Tuning a nanobody against a Thioclava DUF6455 protein

An aspartate on a helix of the target, a DUF6455 domain-containing protein from Thioclava, stood out in the starting complex: a loop of the nanobody held it with backbone and side-chain hydrogen bonds. All structures and outcomes here were computed rather than measured, and real binding may differ.

Target sequence: MCAAKNLNRHAAMMNRMAQLMGADLSAEMAQGRLSGEGWKDALIRCTECTDPEACVVWLSERDPAQAPAEAPPSYCENRLMMSRLREAARARTEGVE

Starting nanobody: QVQLQESGGGLVQAGGSLRLSCTYSGQISGGSSLGWFRQAPGKERETVATIGVAYGSTQYADAVKGRFTISRDNAKDTVYLEMNSLKPEDTAVYYCASGRGYLDSRYNFNWGQGTQVTVSS

In silico complex, binder last:
């Protein structure tokens, strides 16, 4: 019960983080770029984050509709994944991919 | 603290194959990753492949996609890197590593001693 609530919260944080990187995780999964295992591993990594409160603040300070963030926060346990999403989003807006 | 020991490096001709092994001991959380990094002389250490501990998701550097495969045997506490179609550009010291979340050389990882892979023409 408590674990399920924590998982839902972290899933929402991951979705919002990806939006700020210029990506939609559902679209990434639909296109085969993010596997079910990859999503589940990312969720477990997010639940083990040492700074979830800082992450909530960081997310609340930003609006993906205005501009994508430059990079994920340095403490993000999914920083590699999120940075790769950001790079892919940059490439799409520059017409490379 | 996780201890890591690599093995399986050596000299191989281009087009050949090697399998690296890394045994690990100590406590590893589900949010951790295991992986392989490499460093060629005069170059920065770079990620080769990673595998998530909880669900086994994998990631590969573009330079090795389709040629290298990372896998894990939980019963033996061992992670493997199967390297096929080797090129001279793959020559490097290969390090096994473990760490929280993503494996990034800017953070304190647990590193093995490294194993030399040399690919001759």
């Amino acid at each position: 019960m408590c674990a399920a609530k924590n998982l839902n919260r972290h899933a929402a944080m991951m979705n919002r983080m990806a939006q700020l990187m210029g990506a939609d995780l559902s679209a990434e999964m639909a296109q085969g770029r993010l596997s079910g295992e990859g999503w589940k591993d990312a969720l477990i990594r997010c639940t083990e984050c040492t700074d979830p409160e800082a992450c909530v603040v960081w997310l609340s300070e930003r609006d993906p509709a205005q501009a994508p963030a430059e990079a994920p926060p340095s403490y993000c346990e999914n920083r590699l994944m999120m940075s790769r999403l950001r790079e892919a989003a940059r490439a799409r807006t520059e017409g490379v991919e | 603290q996780v201890q890591l020991q690599e093995s399986g490096g050596g000299l191989v001709q281009a087009g050949g194959s090697l399998r690296l092994s890394c045994t690990y001991s100590g406590q590893i959380s589900g949010g951790s990753s295991l992986g392989w990094f490499r460093q060629a002389p005069g170059k920065e250490r770079e990620t080769v492949a990673t595998i998530g501990v909880a669900y086994g998701s994998t990631q590969y550097a573009d330079a090795v996609k389709g040629r290298f495969t990372i896998s894990r045997d939980n019963a033996k506490d061992t992670v493997y890197l199967e390297m096929n179609s080797l090129k001279p550009e793959d020559t490097a010291v290969y390090y096994c590593a473990s760490g929280r979340g993503y494996l990034d050389s800017r953070y304190n990882f647990n590193w093995g001693q490294g194993t030399q892979v040399t690919v001759s023409s």

Numbering runs sequentially along each chain, without an antibody scheme. The aspartate was target D41, held by the binder's CDR2 residues Y55, G56 and S57, while binder A54 and Y55 rested against target I44. In CDR1, S29 and G31 hydrogen-bonded to target E48. In CDR3, R100 formed a salt bridge with target E77, and Y102 lay against target L80. Each round mutated the best design so far, called the reference.

In round 1, G30I+R106P was expected to weaken the complex greatly. Binder G30 had only grazed target I44 and E48, and R106 had no stable partner, yet the variant could not be placed reliably on the target. Lost contacts do not explain this. Removing a flexible glycine or adding a rigid proline may have distorted a loop.

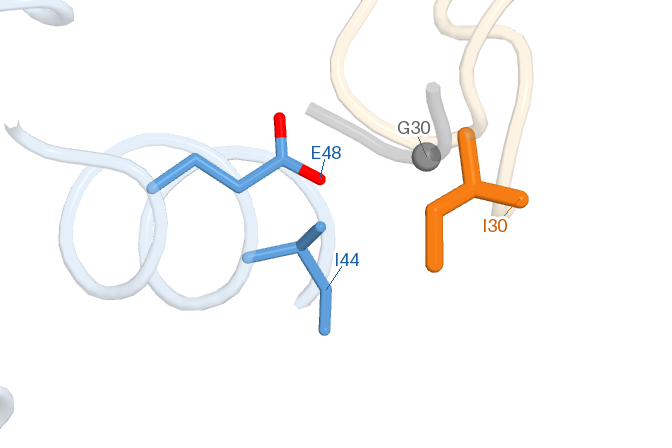
G30I near target I44 and E48, with the old side chain in gray, the new one in orange and target residues in blue. Only one of the repeated predictions is pictured each time, with dashes for its possible hydrogen bonds; the text counts only contacts that most of the models share.

In round 2, G56E+Y102A was predicted to strengthen binding, and it became the reference. Binder E56 kept the hydrogen bond to target D41, which needs only the backbone. At position 102, the tyrosine's contact with target L80 gave way to an alanine contact with R45, and binder G101 lost its backbone bond to target E77. The contacts offer no clear reason for the gain, and neither mutation can be credited alone.

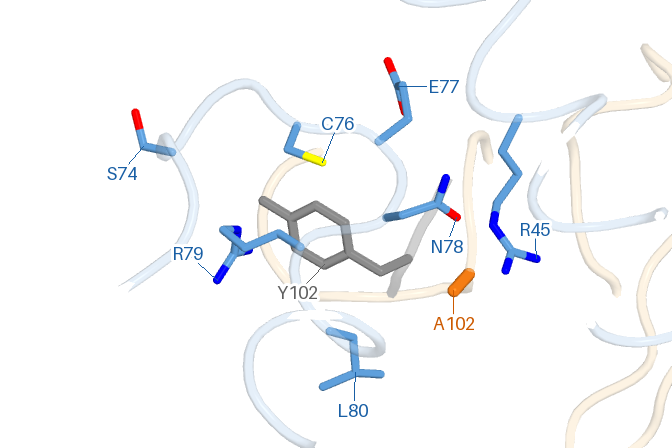
Y102A with target R45, E77, L80 and their neighbours.

Round 3 tried S57N+G101Q, and the computed verdict was strongly detrimental. No dependable binding arrangement emerged. Binder S57 had touched target E37 and bonded to D41 through both backbone and hydroxyl, while G101 had just brushed R45 and E77. Asparagine may have spoiled the fit to D41, or glutamine may have crowded CDR3.

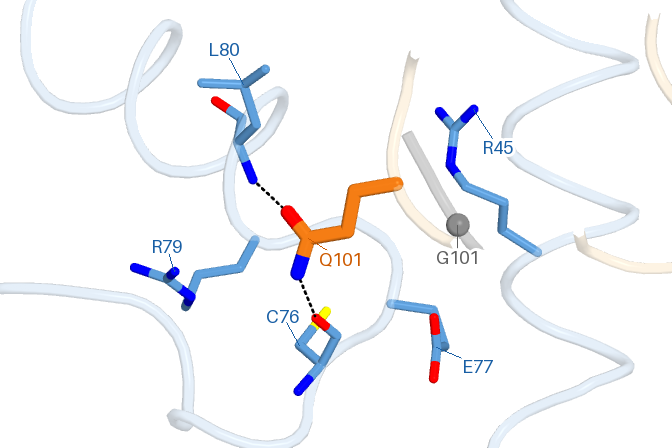
G101Q near target R45, E77, R79 and L80.

Introducing A102E+Y107F in round 4 raised predicted binding, and both mutations were carried forward. Where alanine had touched only target R45, binder E102 nestled against R45, N78, L80 and M81, hydrogen-bonded to the backbone of R79, L80 and M81, and formed a salt bridge with R84. Those backbone groups begin a helix, where exposed amides typically welcome a carboxylate.

Binder F107 lost the tyrosine's hydrogen bond to target E77 and leaned on R79, while binder D104 traded a salt bridge with R79 for contact with L80. Capping of the helix by glutamate is a plausible source of the gain, although the mutations were not tested separately.

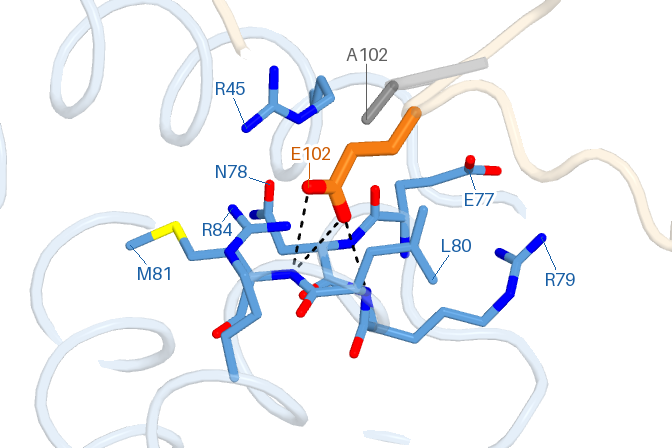
A102E with target R45, N78, R79, L80, M81 and R84.

In round 5, A54G was expected to destabilize the complex severely. Binder A54 had sat against target I44, and without its methyl group the nanobody found no convincing position. That small hydrophobic contact may matter, or glycine may have loosened the loop holding D41.

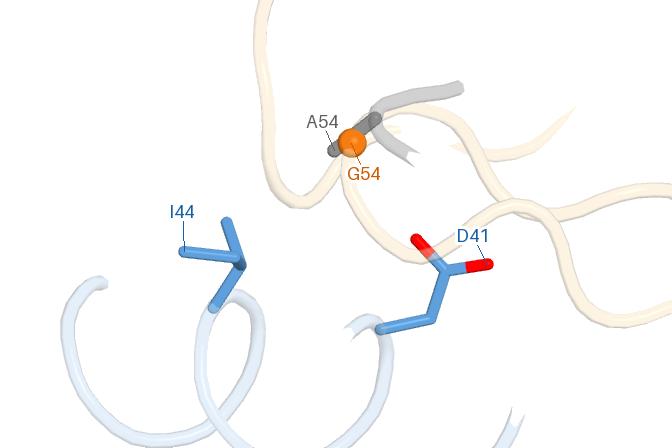
A54G near target D41 and I44, with the variant laid onto the earlier design's pose.

In round 6, S29L+E102Y was predicted to weaken binding sharply, leaving the bound arrangement uncertain. Leucine lacks the hydroxyl that binder S29 had offered target E48, and tyrosine lacks the carboxylate that had engaged the target's helix end and R84. Either loss could have been responsible.

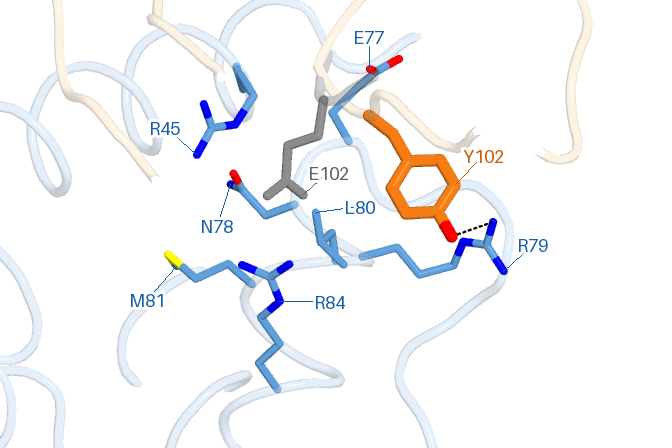
E102Y with target R45, E77 through M81, and R84.

The S57G+E102Y variant of round 7 was computed to be highly detrimental. It too had no reliable placement. Along with the glutamate, it removed the binder hydroxyl that had bonded to target D41, so polar anchors in both CDR2 and CDR3 were probably compromised.

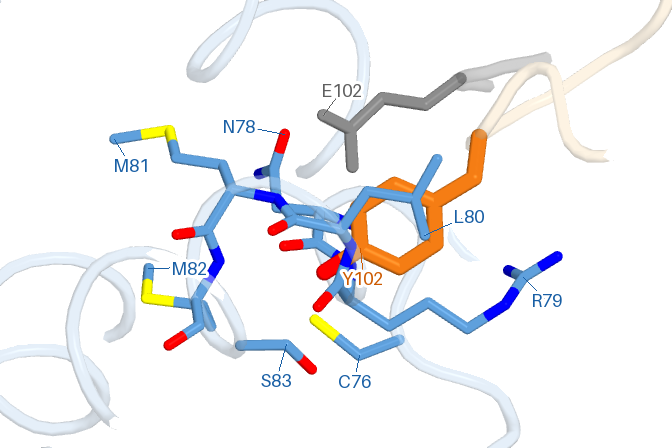
E102Y near target N78 through S83, with the variant laid onto the earlier design's pose.

Introducing G31Q+Q59D in round 8 lowered predicted binding greatly. Both CDR1 hydrogen bonds to target E48, from binder G31 and S29, disappeared. Binder Q59 had by now only skimmed target R84. Its replacement formed a salt bridge there, but binder E102 lost its own bridge to R84 and paired with R45. The added acid seems to have competed for an occupied partner while CDR1 lost its grip.

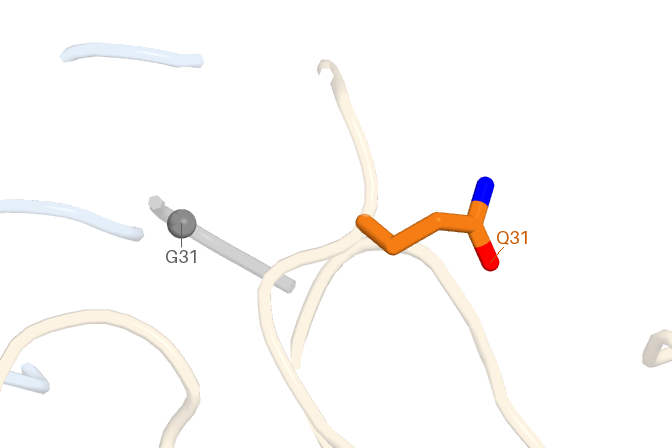
G31Q with the old binder laid onto the new pose and no target residue close enough to draw.

In round 9, Y55R+D104G was expected to leave a far weaker complex, and no trustworthy geometry emerged. The ring of binder Y55 had spread across target E37, K40, D41 and I44, while D104 had touched L80. Despite the nearby acids, arginine may be a poor substitute for that flat surface, though glycine could also have unsettled CDR3.

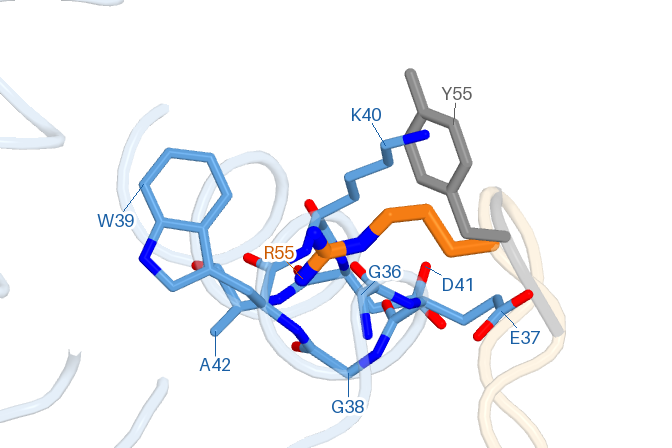
Y55R near target E37, K40 and D41, with the variant laid onto the earlier design's pose.

In round 10, S29N+A54H was predicted to weaken binding. Binder N29 did not maintain the serine's bond to target E48, and H54 gave up the contact with I44 for a faint touch on D41. Binder E102 gained a salt bridge with target R45, apparently too little to compensate. Both replacements were larger than the originals, which suggests a poor steric fit at one or both positions.

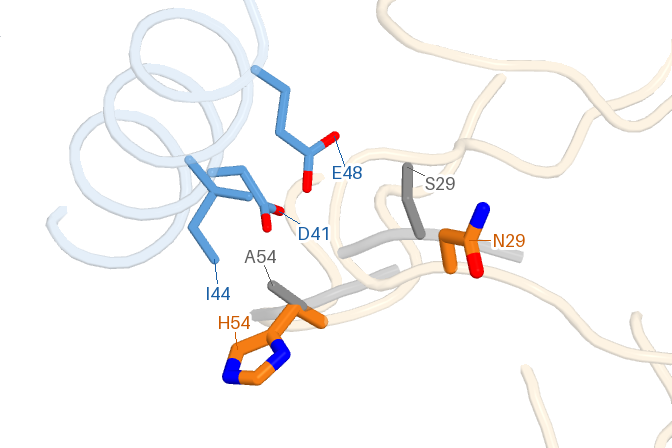
A54H and S29N with target D41, I44 and E48.

Round 11 tested Y55H, and the computed verdict was detrimental. Histidine preserved the contacts with target E37, K40 and D41, including the backbone bond, but no longer reached I44. As a single mutation, it pointed to the value of covering that hydrophobic side chain with a larger, less polar ring.

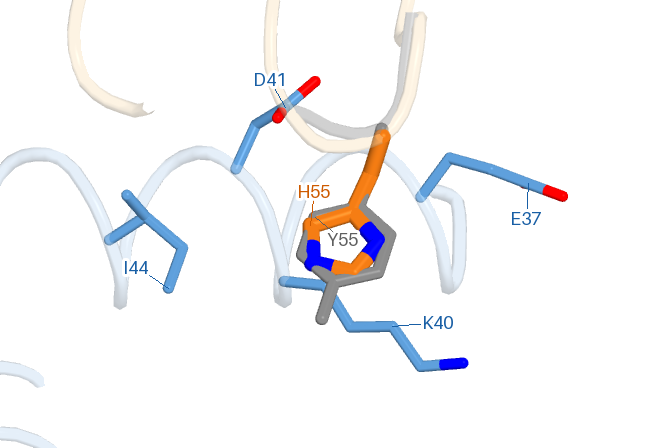
Y55H with target E37, K40, D41 and I44.

Introducing Q59W+E102R in round 12 cut predicted binding sharply, with no well-defined complex. Arginine put a positive charge where binder E102 had faced the target's backbone amides, R45 and R84, so repulsion is a reasonable inference. The bulky tryptophan, replacing a glutamine at the fringe of R84, may have contributed.

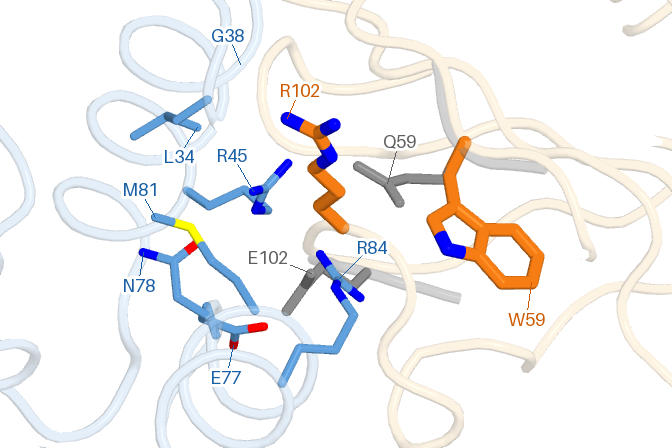
E102R and Q59W near target R45, M81 and R84, with the variant laid onto the earlier design's pose.

In round 13, L103I+F107Q was expected to leave the complex about as strong, and the reference stayed. Binder position 103 made only glancing contact with target L80 either way. At 107, glutamine replaced the ring's packing against target R79 with a hydrogen bond, perhaps an even trade.

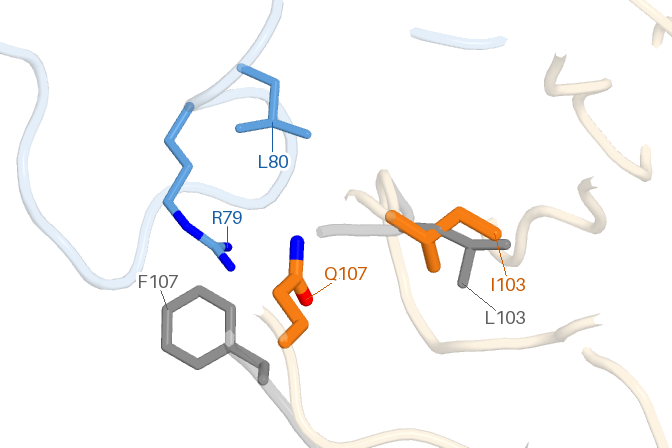
F107Q and L103I with target R79 and L80.

In round 14, E102Y+F107H was predicted to weaken binding greatly. Binder Y102 still lay against target R45, L80 and M81, but the backbone hydrogen bonds and the bridge to R84 were gone. Binder H107 made no lasting contact, and D104 slipped off target L80. Packing alone seemed a poor replacement for the glutamate's polar network, though H107 may share the blame.

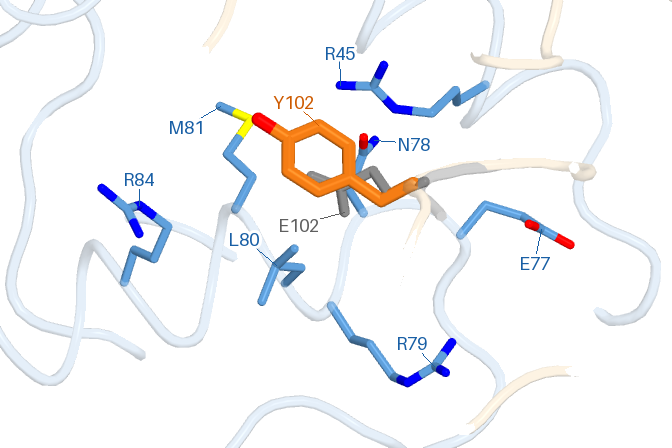
E102Y with target R45, N78, R79, L80, M81 and R84.

The Y55F variant of round 15 was computed to make little difference and was not kept. Phenylalanine retained all the tyrosine's contacts, including target I44, although binder F107 lost its contact with R79. Set beside Y55H, this suggested that the six-membered ring mattered more than its hydroxyl.

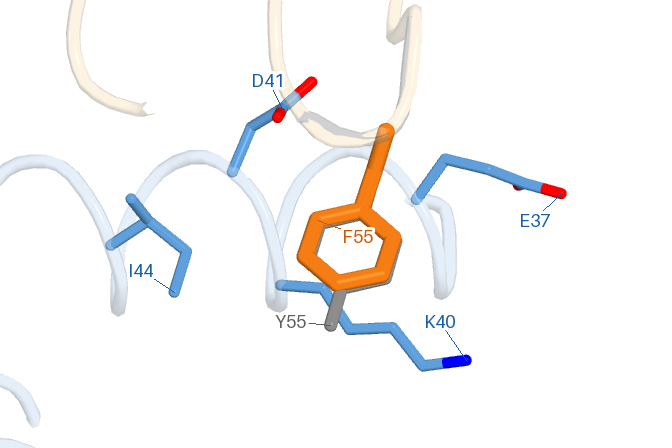
Y55F with target E37, K40, D41 and I44.

Introducing F109I in round 16 raised predicted binding, and the variant became the reference. Neither residue at binder position 109 touched the target consistently. Elsewhere, binder D104 regained its salt bridge with target R79, while binder R106 came near that same arginine, a potentially repulsive pairing. The benefit was probably indirect, perhaps through a shift in the shape of CDR3.

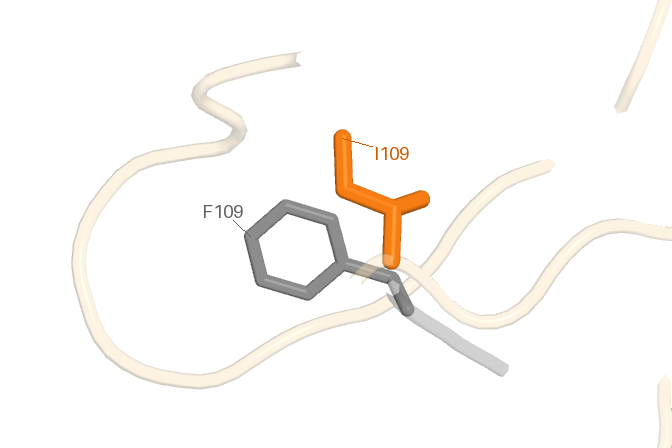
F109I, with no target residue close enough to draw.

That design was the best overall and was predicted to bind far better than the start, from which it differed by G56E+Y102E+Y107F+F109I. Its interface was modelled with confidence.

Final nanobody: QVQLQESGGGLVQAGGSLRLSCTYSGQISGGSSLGWFRQAPGKERETVATIGVAYESTQYADAVKGRFTISRDNAKDTVYLEMNSLKPEDTAVYYCASGRGELDSRFNINWGQGTQVTVSS

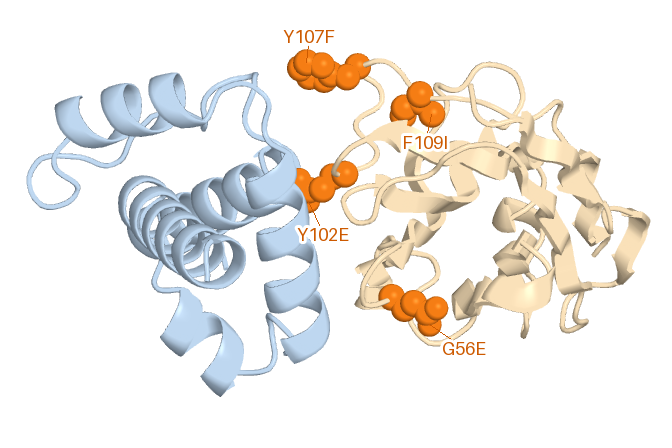
The whole final complex, with the target in pale blue, the binder in pale orange and side chains that differ from the start as orange spheres.

For this target, the predictions favor a binder that holds the D41 helix and caps the helix beginning at R79. On the first, that means backbone bonds from binder positions 55 to 57 to target D41, serine at 57, and alanine at 54 with tyrosine or phenylalanine at 55 to cover target I44. On the second, it means glutamate at binder position 102 to meet the exposed backbone and target R84. The favored design also keeps small S29 and G31 beside target E48, R100 paired with target E77, and D104 paired with target R79. Binder position 107 appears to accept phenylalanine or glutamine, and isoleucine is preferred over phenylalanine at 109.

The predictions disfavor glycine at binder position 54 and histidine at 55. With less certainty, because these mutations came in pairs, they also argue against tyrosine or arginine at 102, replacing S57, adding a competing acid at 59, and putting larger side chains on the small residues at 29 to 31, 54 and 101.